Interviewer: The target is bacterial ribose 5-phosphate isomerase B: MKIAIASDHAGFKYKELVKKYLSSKQIEFEDFGTSDEQLCDYPDYIAPAARALQERKVDRLIVLGGSGNGEAIVANRFRGVRCCLCLNVEMARLARMHNDSNAISIGQRLIGEDQLLTIVDTWIDTNFEGGRHARRIAKIDSSALQSSTNSIASSLAKTRN

The starting minibinder is: HNLTAEELAEKRQAEIIKNMESEVAELGQAKKEGKVTEADVQDNLQIILVFAYYAMELGMPLKKVKDIIMDLYDKYGMSEELYEALAQN

Predicted starting complex, target first:
């Protein structure tokens, strides 16, 4: 498992804490920035990290900010990225179990330091349940993929005989 | 943790095929219970086609994806419903 990690300045401290935790667990990660606490614009760092997940160069994405809302919005603009805002451990567990979350967003101003690593650990270690949840997740992309799915359907129709 | 890109793609393809089977099996069970409409078959087919797209995006050849789909609908007694749904496209 390789994890992309990114933040703006408001999530920087927690990003560095998460990196230390991932290293302690021998989990490979790539840090997309930011590199310090100087003011910056979150899309500049979150978008390249989300693109790496979309392109399958990493397996999962962790984004961090002040509230985490802006980072989740940016990440979710990338098709196939399913970024869940996680304010507590139960949200992280359900994001995995029910939503096959491949990304989480963490708000440094909203989450105590003592919960941060438990949220990340739970999200990493919780399995997707599949079943009816997989069908619902496929519906997220169904409208956007209509041209592609029509092409496959046409090819199947020709195979029918 | 350190699967090759090819091994990761194969693992994810297998997960997608398992999800396809679950969807077709659920549809086949609903048919045995007399609860399947034409709209249900169309909705199911659209979901299967999205999964097919994901598998192809991971490198599965179109021919293999088509064979898997046909085999799944046959396995669960839904082949005629599949052919009818495809004919409406």
């Amino acid at each position: 498992m390789k994890i992309a990690i990114a933040s703006d300045h408001a999530g920087f401290k927690y990003k560095e804490l998460v990196k230390k935790y991932l290293s302690s667990k021998q989990i490979e990660f790539e840090d997309f920035g930011t590199s310090d606490e100087q003011l910056c614009d979150y899309p500049d760092y979150i978008a390249p990290a989300a693109r790496a997940l979309q392109e399958r160069k990493v397996d999962r994405l962790i984004v961090l900010g002040g509230s985490g809302n802006g980072e989740a919005i940016v990440a979710n603009r990338f098709r196939g990225v399913r970024c869940c805002l996680c304010l507590n451990v139960e949200m992280a567990r359900l994001a995995r179990m029910h939503n096959d979350s491949n990304a989480i967003s963490i708000g440094q101003r909203l989450i105590g330091e003592d919960q941060l690593l438990t949220i990340v650990d739970t999200w990493i270690d919780t399995n997707f349940e599949g079943g009816r949840h997989a069908r619902r997740i496929a519906k997220i992309d169904s409208s956007a993929l209509q041209s592609s799915t029509n092409s496959i359907a046409s090819s199947l129709a020709k195979t029918r005989n | 943790h350190n699967l090759t890109a090819e091994e990761l793609a194969e693992k994810r393809q297998a997960e997608i095929i398992k999800n396809m089977e679950s969807e077709v099996a659920e549809l086949g069970q609903a048919k045995k219970e007399g609860k399947v409409t034409e709209a249900d078959v169309q909705d199911n087919l659209q979901i299967i086609l999205v999964f097919a797209y994901y598998a192809m995006e991971l490198g599965m050849p179109l021919k293999k994806v088509k064979d898997i789909i046909m085999d799944l609908y046959d396995k669960y007694g839904m082949s005629e419903e599949l052919y009818e749904a495809l004919a409406q496209n």

Designer: Every structure and outcome here is a computed prediction, not a measurement.

Interviewer: Binder Tyr53 rests against target Leu145 and Ser148. What does Tyr53 to Gly do?

Designer: Computed binding drops sharply, and no reliable complex emerges. Glycine removes the ring's packing and probably loosens the binder's second helix.

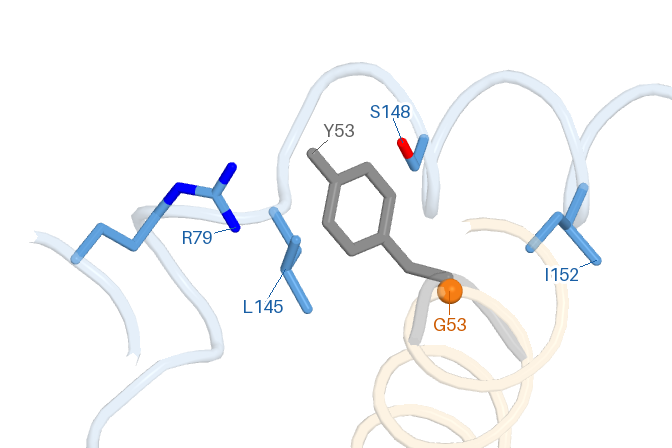
Tyr53 to Gly near Leu145 and Ser148, with the old side chain gray, the new residue orange and target residues blue. Here and below, any dashes link polar atoms that lie close in one sampled model; the text counts only contacts that most of the models share.

Interviewer: Take Arg12 to Leu, Gln46 to Tyr and Val50 to Ala. Arg12 forms a salt bridge with target Asp59, Gln46 hydrogen-bonds to Ser142, and Val50 touches Ala138 and Ser142.

Designer: This mutant is predicted to be strongly deleterious, with no convincing placement. Lost polar bonds or reduced packing could each be responsible.

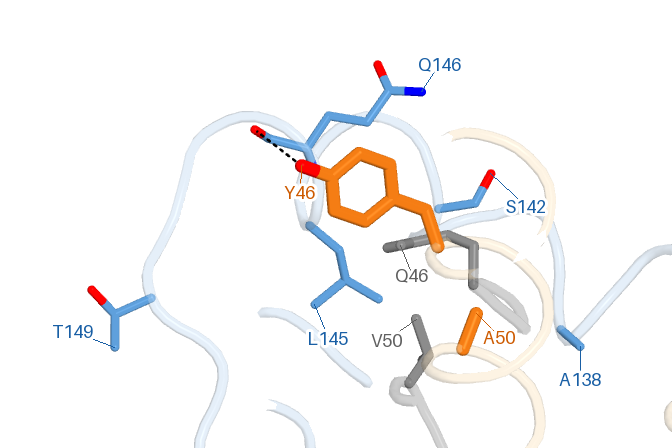
Val50 to Ala and Gln46 to Tyr near target Ala138 and Ser142.

Interviewer: And Arg12 to Met with Ala52 to Met, where the alanine touches target Ile152?

Designer: The pair is predicted to be neutral. Met52 reaches target Ile152 and Leu156, but Met12 has no stable partner. Binder Glu57 loses its salt bridge to target Arg56, and binder Ile69 leaves Leu156. Gains and losses may cancel, and the baseline stays.

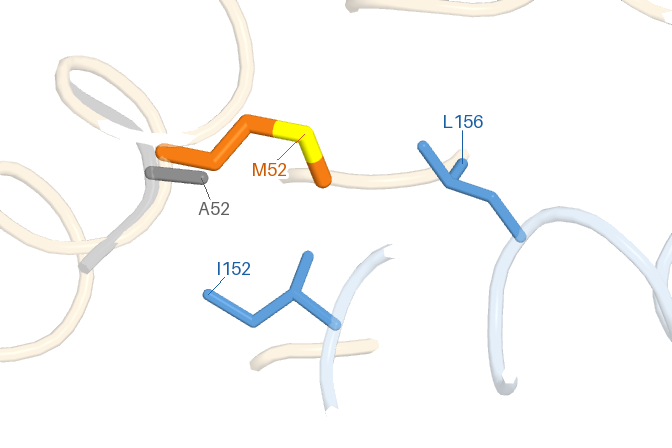
Ala52 to Met near target Ile152 and Leu156.

Interviewer: What about His1 to Trp, Ile47 to Glu and Val50 to Phe? His1 has no regular partner, Ile47 lies against target Arg135, Ala138 and Lys139, and Val50 meets Ala138 and Ser142.

Designer: They are expected to reduce affinity greatly, leaving no dependable model. Burying a charge at 47 or crowding position 50 are plausible causes.

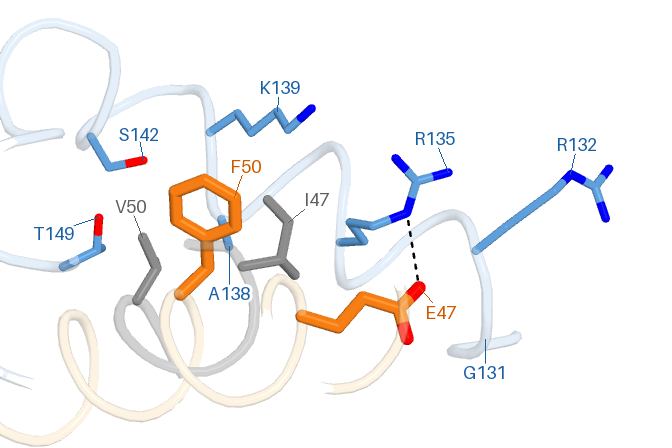
Val50 to Phe and Ile47 to Glu near target Arg135, Ala138 and Lys139.

Interviewer: Suppose the ring beside target Leu145 and Ser148 changes through Tyr53 to Met.

Designer: Computed binding goes down. Met53 keeps target Ser148 and finds Ile152 but loses Leu145, suggesting that a flexible chain covers this patch less well than a broad ring.

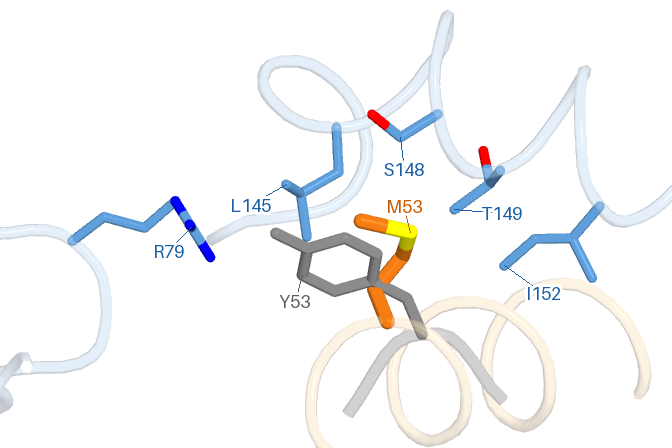
Tyr53 to Met near target Leu145, Ser148 and Ile152.

Interviewer: How about Ile47 to Val, against target Arg135, Ala138 and Lys139, with Tyr83 to Trp, against Arg160?

Designer: This is expected to enhance affinity and becomes the baseline. Val47 keeps Arg135 and Lys139, while Trp83 stays on Arg160. A larger ring may cover the arginine better, but the contacts don't show which change matters.

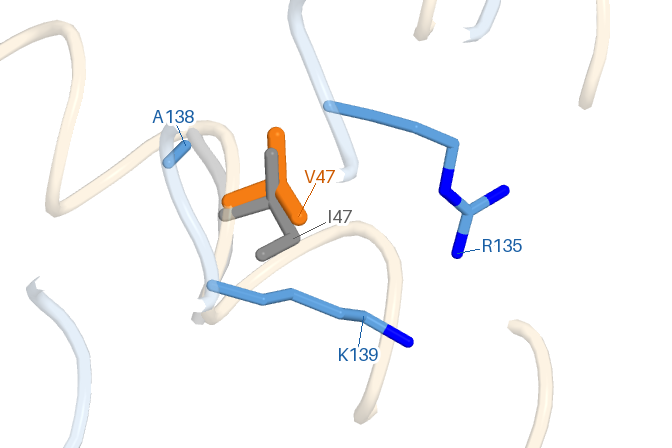
Ile47 to Val near target Arg135, Ala138 and Lys139.

Interviewer: Binder Asn19 touches target Ala134. What follows from Asn19 to Phe?

Designer: Computed binding goes up, so Phe19 is kept. It retains Ala134 and adds Phe128 and Gly130 in a target loop, probably burying more nonpolar surface. Binder Arg12 now pairs with target Asp100, though near the like-charged Arg82.

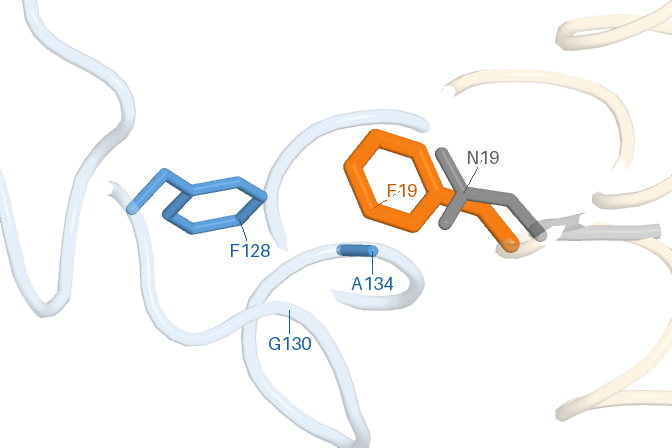
Asn19 to Phe near target Phe128, Gly130 and Ala134.

Interviewer: Consider Leu49 to Met, Lys66 to Leu and Met70 to Leu. Leu49 meets target Thr149, Ile152 and Ala153. Lys66 hydrogen-bonds to Ser155 and Thr159 and touches Leu156, while Met70 contacts Leu156 and Thr159.

Designer: The trio is predicted to be beneficial and joins the baseline. Met49 keeps the same partners, Leu66 touches Ser155 and Leu156 without the hydrogen bonds, and Leu70 keeps Leu156. Binder Asp43 gains a salt bridge to target Lys139. A more hydrophobic surround may suit Leu156, though no change is isolated.

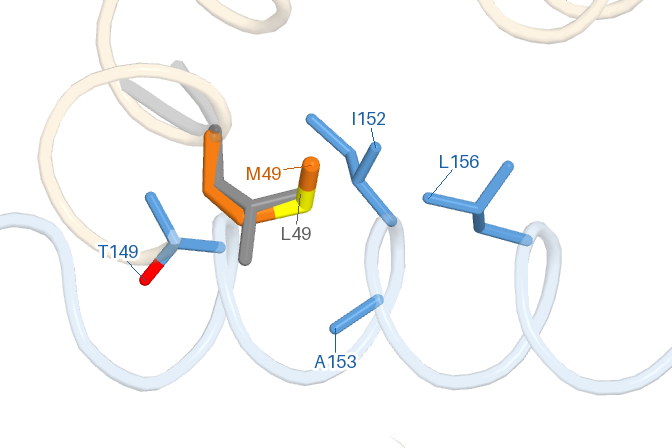
Leu49 to Met near target Thr149, Ile152 and Ala153.

Interviewer: With binder Arg12 paired to target Asp100 near Arg82, what does Arg12 to Lys do?

Designer: It is expected to reduce affinity. Lys12 holds no lasting contact despite keeping the charge, so this bridge may need arginine's reach and broad tip.

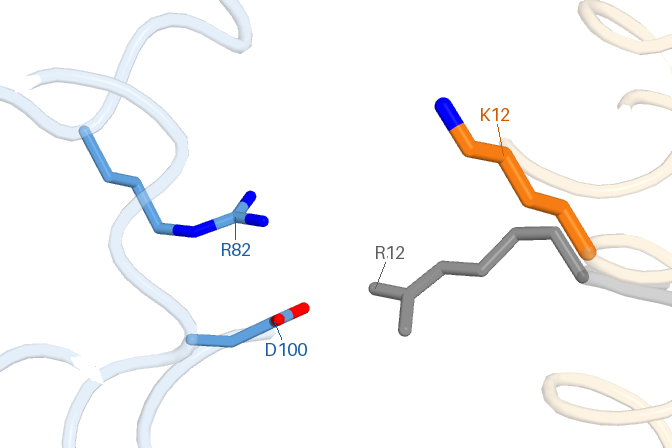
Arg12 to Lys near target Arg82 and Asp100.

Interviewer: Binder Leu86 touches target Ala153, Leu156 and Ala157. And Leu86 to Val?

Designer: Computed binding is about unchanged, and the baseline keeps leucine. Val86 touches only Ala157, so the other contacts seem dispensable.

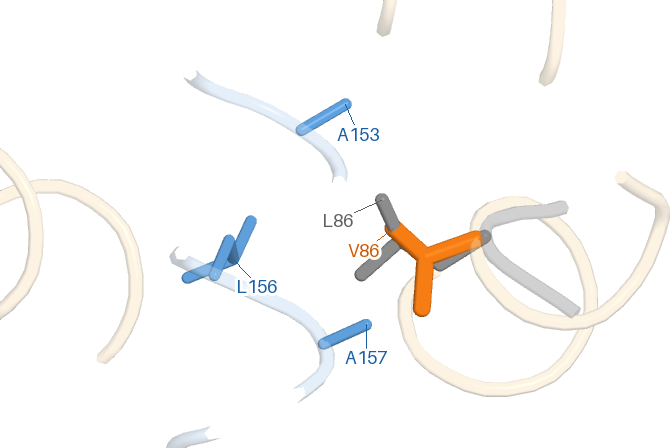
Leu86 to Val near target Ala153, Leu156 and Ala157.

Interviewer: What of Glu23 to Arg, Val50 to Ile and Leu62 to Phe? Glu23 bridges to target Arg135, Val50 meets Ala138 and Ser142, and Leu62 grazes Ser155.

Designer: Predicted affinity falls steeply, and the binder's position becomes uncertain. Arg23 would face another positive charge, a likely problem, although either bulkier replacement could also interfere.

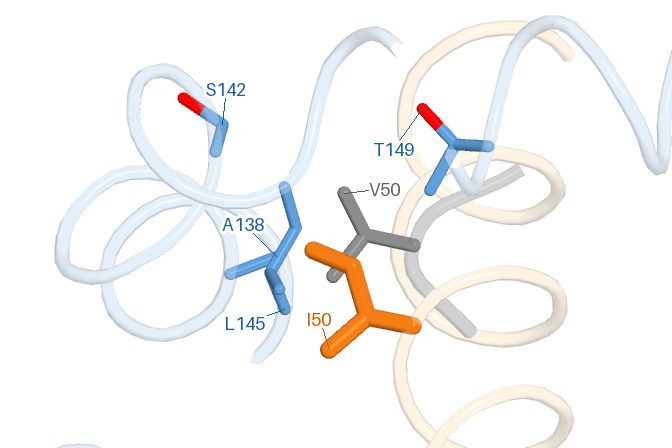
Val50 to Ile near target Ala138 and Ser142.

Interviewer: Take Glu26 to Asp, Trp83 to Ser and Leu86 to Trp. Glu26 pairs with target Arg135, Trp83 covers Ala157 and Arg160, and Leu86 touches Ala153, Leu156 and Ala157.

Designer: The mutant is predicted to be strongly deleterious. Asp26 loses Arg135, which binder Asp43 picks up. Ser83 hydrogen-bonds to Arg160, and Trp86 contacts Leu156, Ala157 and Arg160. These gains apparently cannot offset a shorter acid and the missing ring at 83, though blame can't be assigned.

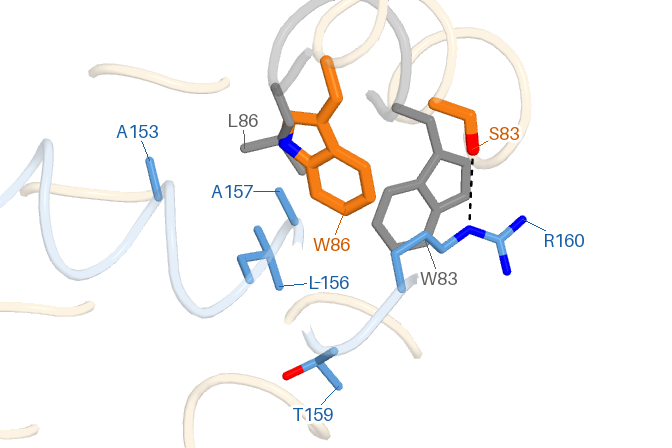
Leu86 to Trp and Trp83 to Ser near target Leu156, Ala157 and Arg160.

Interviewer: And Arg12 to Lys, Tyr53 to Arg and Glu57 to Leu? Arg12 pairs with target Asp100, Tyr53 covers Leu145 and Ser148, and Glu57 makes a backbone hydrogen bond with Arg56.

Designer: Computed binding goes far down, with no trustworthy arrangement. Lys12 is already unfavorable alone, and a charge beside Leu145 probably adds to the cost.

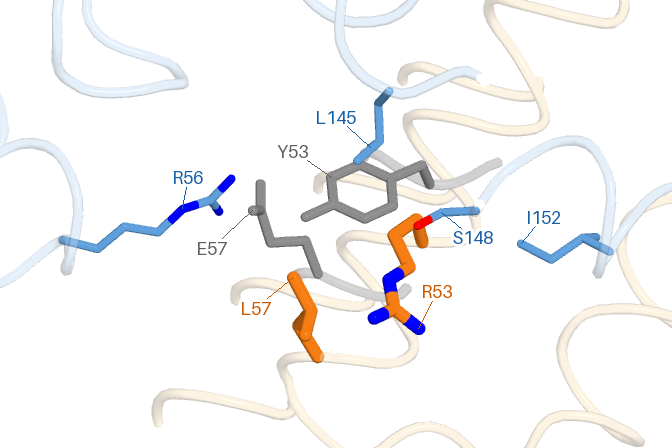
Tyr53 to Arg and Glu57 to Leu near target Arg56, Leu145 and Ser148.

Interviewer: In the baseline, binder Gln46 only brushes target Thr149. How does Gln46 to His fare?

Designer: It is predicted to be deleterious. His46 touches target Ser142, and binder Tyr54 gains target Leu145, so the contacts don't explain the decline.

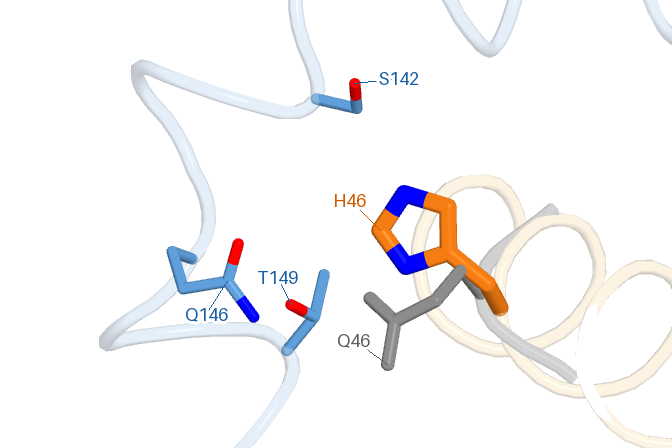
Gln46 to His near target Ser142 and Thr149.

Interviewer: What about Glu23 to Val, Met49 to Leu and Phe51 to Asp? Glu23 pairs with target Arg135, Met49 meets Thr149, Ile152 and Ala153, and Phe51 covers Ala134 and Ala138.

Designer: Together they are expected to reduce affinity. Leu49 keeps its partners, but Val23 and Asp51 lose theirs. Binder Phe19 leaves Ala134, and binder Arg12 shifts from target Asp100 to Arg56. Losing both the salt bridge at 23 and the nonpolar cover at 51 probably unsettles this region.

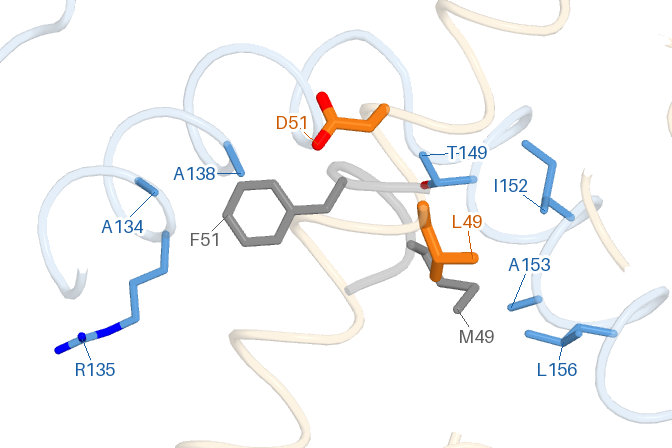
Met49 to Leu and Phe51 to Asp near target Ala134, Ala138 and Ile152.

Interviewer: Which design comes out best?

Designer: The baseline with Phe19, Val47, Met49, Leu66, Leu70 and Trp83. It has a confidently modelled interface and is predicted to bind far better than the start: HNLTAEELAEKRQAEIIKFMESEVAELGQAKKEGKVTEADVQDNLQVIMVFAYYAMELGMPLKKVLDIILDLYDKYGMSEELWEALAQN

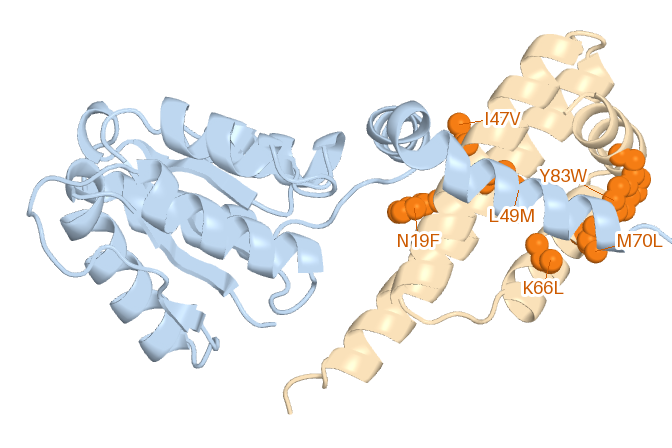
The final complex, with the target pale blue, the binder pale orange and side chains differing from the start as orange spheres.

Interviewer: What does this target want from a binder?

Designer: The predictions favor nonpolar packing along its helical surface, flanked by matched charges. The clearest preferences are binder Phe19 against target Phe128, Gly130 and Ala134, binder Tyr53 over target Leu145 and Ser148, and binder Arg12 reaching target Asp100.

Combined changes give weaker support for binder Val47, Val50 and Phe51 along the target stretch from Ala134 to Ser142, and binder Met49 by target Ile152. The same goes for binder Leu66 and Leu70 around target Leu156, binder Trp83 on target Arg160, and glutamates at 23 and 26 facing target Arg135. Binder position 86 tolerates leucine or valine.

The predictions disfavor losing the ring at 53, lysine at 12 and histidine at 46. More tentatively, they argue against resizing Val50, adding charge at 47 or 51, and removing, shortening or reversing the acids facing Arg135.